The target was an HTH merR-type domain-containing protein from Actinomycetes, possibly a single domain of it.

Target sequence: MTTETLERDLTVSEVAEGAEVSISAVRFYEKHGLVSASRTSGNQRRFDRAAPCRIRVARVAQRIGMTVGEIRELLALLPEGEAPQPEHWVALYDAILDEGQRRVRILQRAMSDIMTGGKLCEVPVNDAEPTPRRVVPAR

Starting nanobody, numbered sequentially along the chain: QVQLQESGGGLVQPGGSLRLSCAASGFTSSIIMMRWYRQAPGEEREFVAFILVDSGRTNYADSVKGRFTISRDNGKNTLYLQMNSLKPEDTAVYFCVAVTKQAQRSWGQGTQVTVSS

Folding the sequences together gives this model.
């Protein structure tokens, strides 16, 4: 009997408060398709109740280095027009956590390669035969 | 507890196909997402694909989009990875992972896929 349609009744200010971000940040996320708004007859934005959580998730994903496009693709896995269930959020959190751990490992390897991979560039010393320049391959 | 067993790996020529299977047992009703990862020798583990149990929605790493397809059977105890147009860079040990409602991960033992001429 009950419809599960998610109502769009939050204002930009209410979304900003719920996500603990500025109003301009909410507009940025809407512009880039991470949250969606409908317009009232007075041309005011209205968001559904999932919008603050989408923004909180997007902020964390950006901090680990995911692009807005990557985040949008992950958020598209959430149901449209219906309230996301706890398992949808767990799946998103797990995916973002895994990507973050992967990026940490990549950064650690890059730092190790710089420290142990030899010089990337050398300047010939005075009166010596020029040493051919070689680029040390990254692993 | 959830137990996972992969199968279907092997040696295949470039351009060929393989289908990996992952049989799940134990507390399978708690599973909300299943994933494939792969790890080549000397490399970090790489995400390949996942599927959400409830909706059936999928996600793929860019390196495999259009070539690999993740799916589950109607009984929902077996995860598959159909791998087409295989390349030498697909050579790796492939792991199946189940994620539960409690955010616990269970890993399979892995199955070797080797793509070489």
């Amino acid at each position: 009997m009950t419809t599960e349609t998610l109502e769009r009744d939050l204002t930009v200010s209410e979304v900003a408060e719920g996500a603990e971000v500025s109003i301009s940040a909410v507009r940025f996320y809407e512009k880039h398709g991470l949250v969606s708004a409908s317009r009232t007859s007075g041309n005011q934005r209205r968001f559904d109740r999932a919008a603050p959580c989408r923004i909180r998730v997007a902020r964390v994903a950006q901090r680990i280095g995911m692009t807005v496009g990557e985040i949008r693709e992950l958020l598209a896995l959430l149901p449209e027009g219906e309230a996301p269930q706890p398992e949808h959020w767990v799946a998103l959190y797990d995916a973002i956590l895994d990507e973050g751990q992967r990026r940490v490992r990549i950064l650690q390897r890059a730092m190790s390669d710089i420290m142990t991979g030899g010089k990337l560039c050398e300047v010939p010393v005075n009166d010596a035969e020029p040493t051919p320049r070689r680029v040390v391959p990254a692993r | 507890q959830v137990q996972l067993q992969e199968s279907g790996g092997g040696l295949v020529q470039p351009g060929g196909s393989l289908r990996l299977s992952c049989a799940a047992s134990g507390f399978t009703s708690s599973i909300i997402m299943m994933r494939w990862y792969r790890q080549a020798p000397g490399e970090e583990r790489e995400f390949v694909a996942f599927i959400l149990v409830d909706s059936g929605r999928t996600n793929y790493a860019d390196s495999v989009k259009g070539r690999f397809t993740i799916s589950r059977d109607n009984g929902k105890n077996t995860l598959y990875l159909q791998m087409n147009s295989l390349k030498p860079e697909d050579t790796a040990v492939y792991f199946c992972v189940a994620v539960t409602k409690q955010a616990q991960r269970s890993w399979g033992q892995g199955t070797q896929v080797t793509v070489s001429s």

All structures and outcomes here were computed, so each verdict reflects a prediction rather than an experiment.

## Design 1: N59D, V99F, A103L

The binder received N59D in CDR2 and V99F and A103L in CDR3. The starting nanobody, the first incumbent, had no reliable pose, so the old residues had no known partners. The design was predicted to bind worse. It too lacked a credible pose, leaving no contacts to explain why.

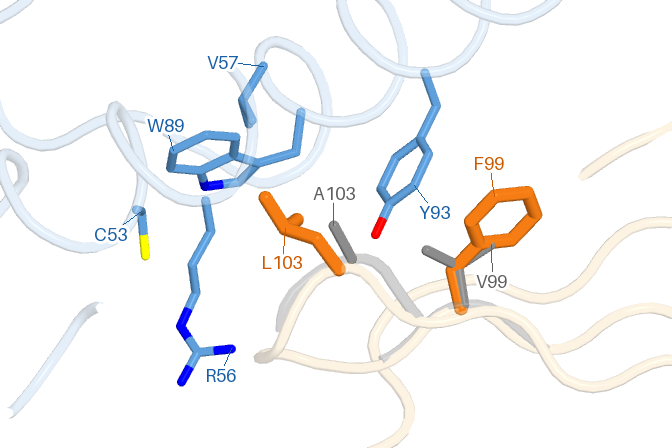
A103L and V99F near target R56, W89 and Y93, with the old binder laid onto the new pose; old side chains are gray, new ones orange and target residues blue. Each close-up shows one of several predicted models, with close polar atoms joined by dashes; the text goes by what most predictions agree on, which may be fewer bonds.

## Design 2: R35S, R57V, T100E

R35S in CDR1, R57V in CDR2 and T100E in CDR3 removed positive charge and added an acid, all at positions without established contacts. Predicted binding was worse than the incumbent's, and the pose remained uncertain.

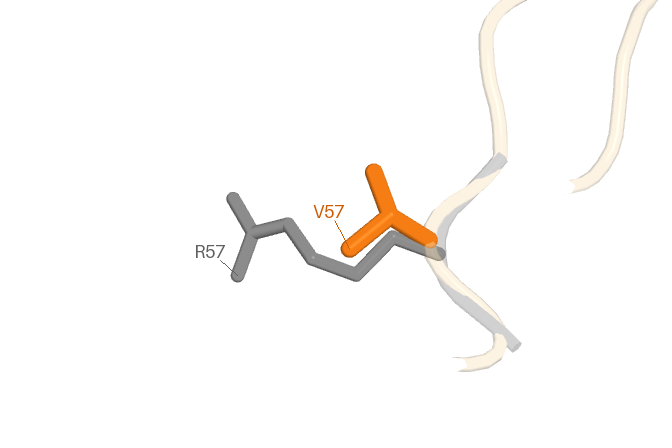
R57V, with the old binder laid onto the new pose and no target residue close enough to draw.

## Design 3: D54Y, K101V, R105K

D54Y put an aromatic ring in CDR2, while K101V and R105K altered basic residues in CDR3. Their original partners were unknown. This design was also predicted to bind worse, with no dependable interface to interpret.

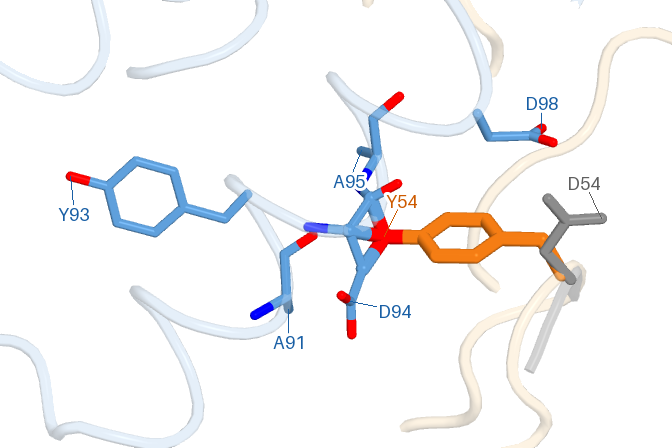
D54Y near target A91, D94 and D98, with the old binder laid onto the new pose.

## Design 4: R35Y, T58I, T100D

R35Y, T58I and T100D changed a residue in each CDR, again without known contacts. The prediction was for worse binding. No convincing pose emerged, and the starting sequence remained the incumbent.

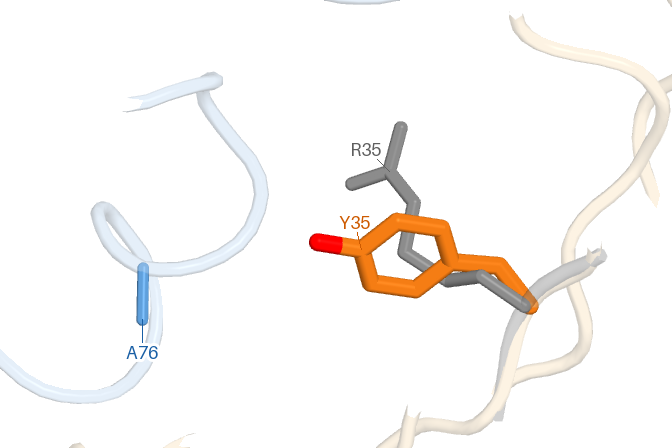
R35Y near target A76, with the old binder laid onto the new pose.

## Design 5: M33F, R35K

In CDR1, M33F exchanged a flexible side chain for a ring, and R35K shortened a basic one. Neither old residue had an assignable partner. The design was predicted to bind better and became the incumbent.

A pose now emerged. Binder F33 packed against V90, A91 and D94 on a target helix, while K35 formed salt bridges with target D94 and D98. A ring covering small hydrophobic residues, beside a positive charge meeting acids, plausibly anchored the loop.

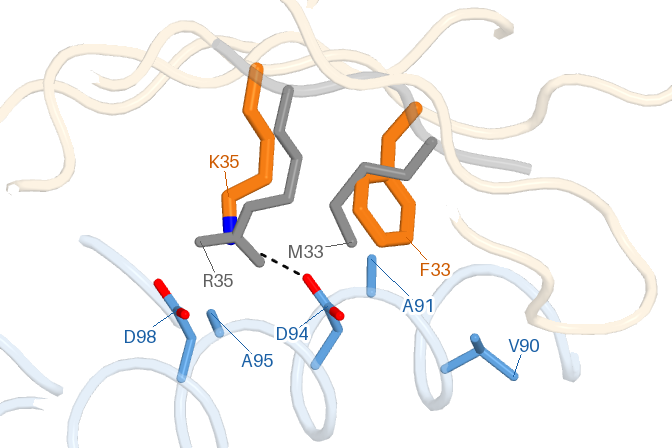
M33F and R35K beside target V90, A91, D94 and D98.

## Design 6: K35R, R57K

K35R restored arginine at the position that paired with target D94 and D98. R57K replaced a residue that hydrogen-bonded to the backbone of target A76 and lay against L77. Predicted binding was about the same, so the incumbent stayed.

R35 kept the salt bridges and added contact with target A95, while K57 kept the old contacts and also bonded to the L78 backbone. Either base seemed to serve, hinting that F33 had mattered more than K35 in design 5.

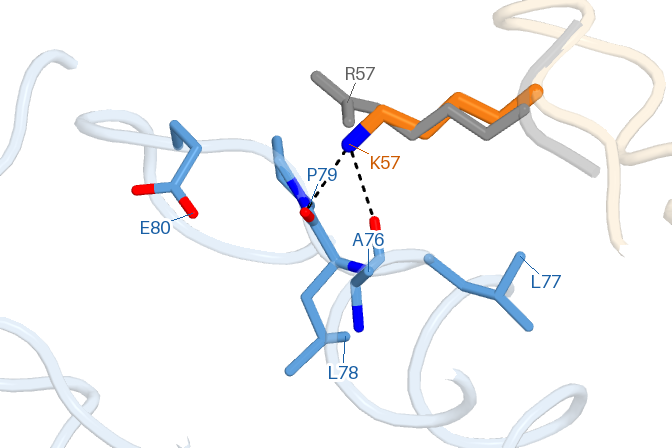
R57K beside target residues A76 to E80.

## Design 7: V99R, R105T

V99R and R105T changed CDR3, where V99 only grazed target D94 and binder R105 formed a salt bridge with it. The design was predicted to bind about as well as the incumbent and was not kept.

R99 took over the salt bridge, T105 made no steady contact, and binder L52 lost its packing on target L77. Supplying D94 with a charge from another position probably offset the removal.

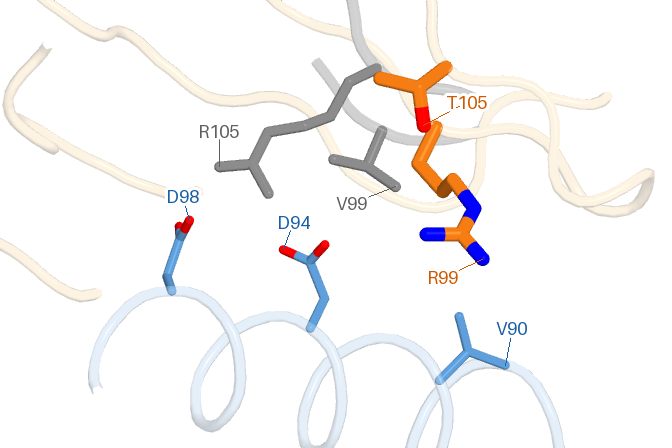
V99R and R105T near target V90, D94 and D98.

## Design 8: L52R, D54Y

L52R and D54Y both fell in CDR2. L52 had rested on target L77, and D54 had hydrogen-bonded to target H88 while sitting near the like-charged E87. The design was predicted to bind far worse, and no reliable pose remained. A long, charged arginine may have fitted poorly where leucine packed, though the bulky tyrosine could also have been responsible.

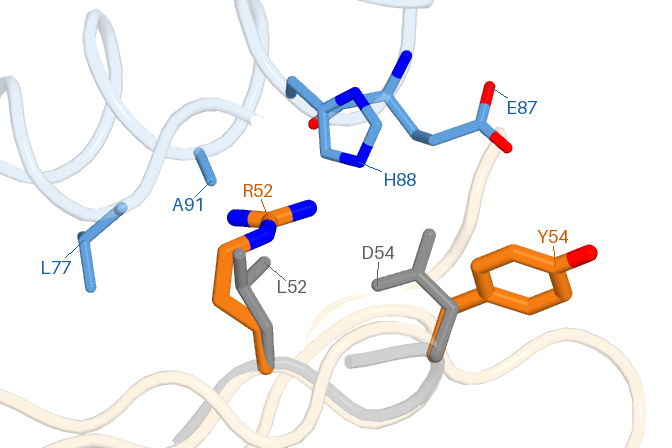
L52R and D54Y near target L77, E87 and H88, with the variant laid onto the earlier pose.

## Design 9: F50S, L52F, N59D

F50S, L52F and N59D reworked CDR2. F50 had packed against target L77 and A91, L52 against L77, and N59 had brushed E73, L74 and L77. Predicted binding was far worse, with no trustworthy pose. Lost hydrophobic cover at 50, crowding at 52 and a new acid near target E73 were all possible causes.

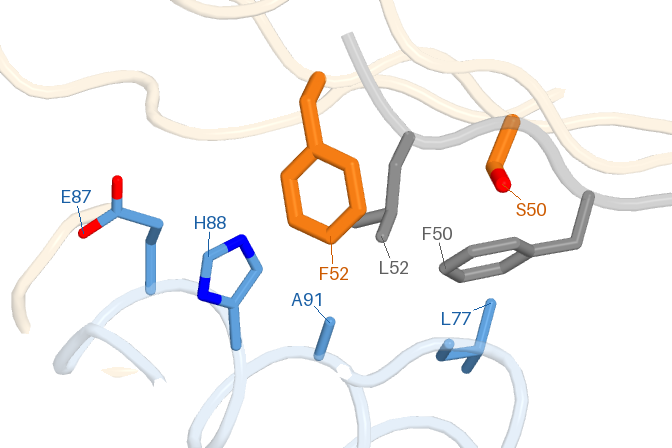
L52F and F50S near target L77, H88 and A91.

## Design 10: F50M, R105H

F50M replaced the CDR2 ring lying on target L77 and A91, and R105H replaced the CDR3 arginine paired with target D94. This design was predicted to bind better, and both replacements were carried forward.

M50 packed only on A91, and H105 hydrogen-bonded to D94. The contacts did not obviously explain the gain, although flexible methionine may have let the surfaces settle together more easily.

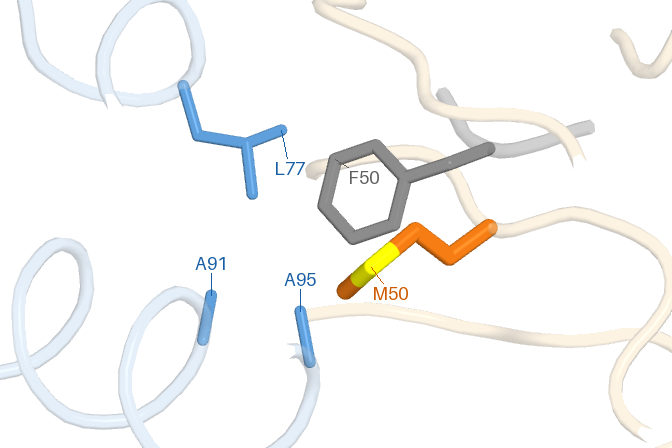
F50M beside target L77, A91 and A95.

## Design 11: L52I, R57A

L52I and R57A changed CDR2 residues that both packed on target L77; R57 also bonded to the A76 backbone. Predicted binding was essentially unchanged, and the incumbent stood.

I52 contacted target L77, H88 and A91. A57 still touched L77 but lost the hydrogen bond, while binder E44 in the framework gained a salt bridge with target R105. These gains and losses may have cancelled.

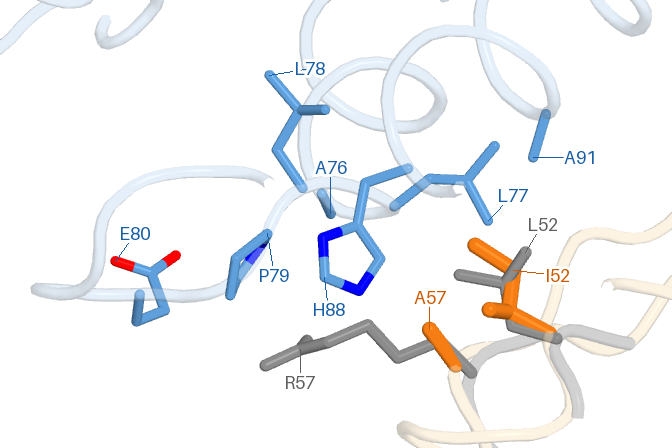
R57A and L52I near target A76, L77, H88 and A91.

## Design 12: D54S, S55D, T58F

D54S and S55D shifted an acid one step along CDR2, and T58F added a ring. D54 had sat near target E87, S55 had no steady partner, and T58 had grazed target L77. The design was predicted to bind better and became the incumbent.

S54 lightly touched target E87 and H88, D55 hydrogen-bonded to H88, and F58 still only grazed L77. Binder L52 shifted its packing from L77 to E87, and R57 gained contact with target P79. Moving the acid probably relieved repulsion from E87 while giving H88 a partner, though no replacement was tested alone.

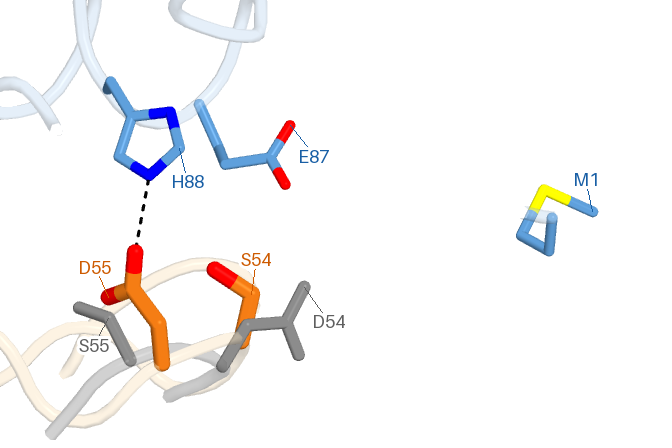
D54S and S55D near target E87 and H88.

## Design 13: F33A, F58Y, N59Y

F33A removed the CDR1 ring covering target V90, A91 and D94. F58Y and N59Y changed CDR2 residues that skimmed target L77, with N59 also near L74. The design was predicted to bind about equally well and was not adopted.

A33 lost steady contact and Y58 remained peripheral, but Y59 spread across target E73, L74, L77, A95 and E99, hydrogen-bonding to E99. Binder M50 gained packing on D94, while L52 left E87. The broad tyrosine contact may have compensated for the missing ring.

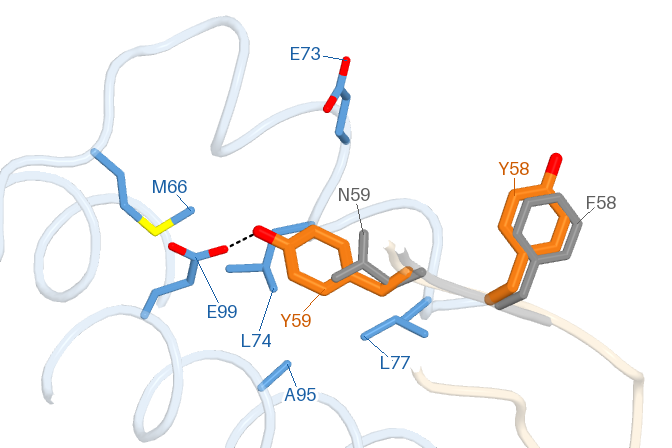
N59Y and F58Y near target E73, L74, L77, A95 and E99.

## Design 14: F33M, S54N

F33M returned methionine to the position over target V90, A91 and D94, and S54N enlarged the serine that lightly touched E87 and H88. The design was predicted to bind worse.

M33 retained A91 and D94 but missed V90. N54 hydrogen-bonded to target E87, yet binder L52 lost its packing on E87 and A91. The new bond apparently did not make up for the reduced packing.

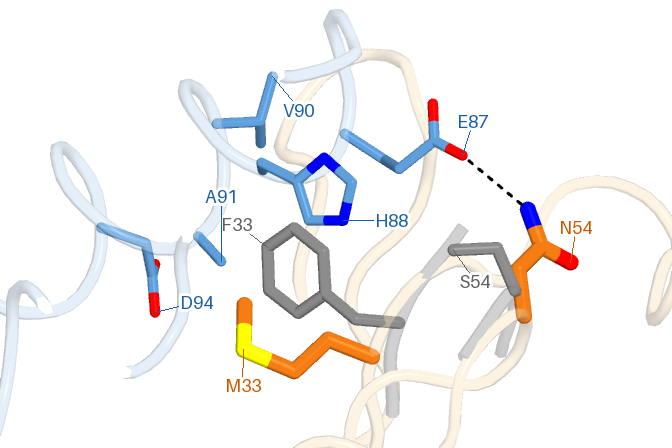
F33M and S54N near target E87, V90, A91 and D94.

## Design 15: F33I, H105Q

F33I replaced the same ring with a branched side chain, and H105Q changed the CDR3 hydrogen-bond partner of target D94. Worse binding was predicted.

I33 packed on target V90 and A91 but not D94, and Q105 scarcely reached D94. Both replacements thus loosened contact with that aspartate, a likely reason for the decline.

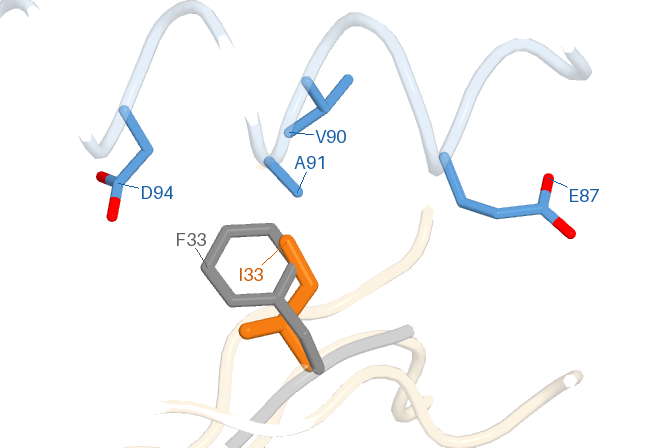
F33I near target V90, A91 and D94.

## Design 16: L52K, R57S

L52K put a charge on the CDR2 position that packed against target E87 and A91. R57S shortened the residue that bonded to the target's A76 backbone and lay along L77, L78 and P79. The design was predicted to bind far worse and had no dependable pose. Since alanine at 57 had been tolerated in an earlier background, lysine at 52 was the likelier cause.

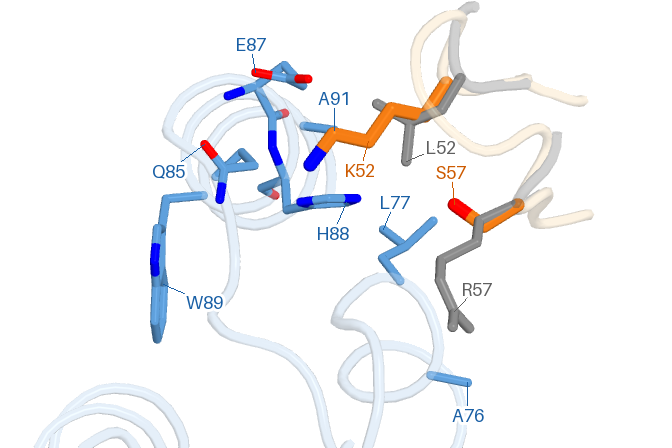
R57S and L52K near target A76, L77, E87 and A91, with the variant laid onto the earlier pose.

## Design 17: I32M, L52H

I32M changed a CDR1 residue resting on target E87 and V90, and L52H placed a polar ring where leucine met E87 and A91. Predicted binding was far worse, and the pose again became uncertain. Histidine may have been too rigid or polar for that spot, although M32 could not be excluded.

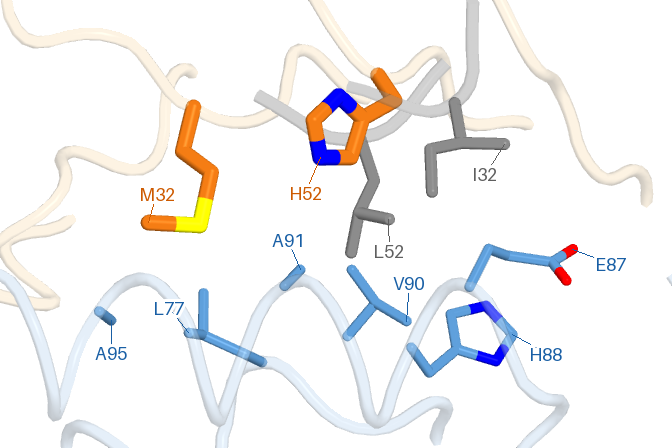
L52H and I32M near target E87, H88, V90 and A91.

## The resulting binder

Design 12 was the best overall, carrying M33F, R35K, F50M, D54S, S55D, T58F and R105H. It was predicted to bind far better than the start, with moderate confidence in the modelled interface.

Final sequence: QVQLQESGGGLVQPGGSLRLSCAASGFTSSIIFMKWYRQAPGEEREFVAMILVSDGRFNYADSVKGRFTISRDNGKNTLYLQMNSLKPEDTAVYFCVAVTKQAQHSWGQGTQVTVSS

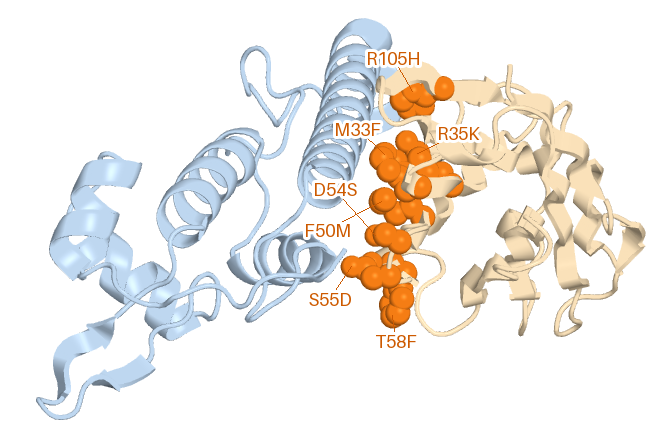
The final complex, with the target pale blue, the binder pale orange and side chains that differ from the start as orange spheres.

## What this target wants

The predictions favored hydrophobic cover over target V90 and A91, supplied by binder I32, F33, M50 and L52. Phenylalanine appeared best at 33; shrinking it was tolerated only in the design that added tyrosines at 58 and 59. Position 52 appeared to need leucine or isoleucine, since every design with a charged or ring-shaped residue there fared far worse, though always alongside other replacements.

Around that patch, the models favored partners for the target's acids: lysine or arginine at binder 35 and histidine at 105 for D94, and framework Y37 for D98. In CDR2, they favored serine at 54 with aspartate at 55 to meet target H88, while R57 lay along target A76 to P79 but seemed replaceable. Framework E44 and K65 paired with target R105 and E73, whereas binder D62 remained close to the like-charged E70 and E73.

The predictions argued against charges or rings at 52, an acid at 54 beside target E87, and uncompensated loss of contact with target V90 or D94.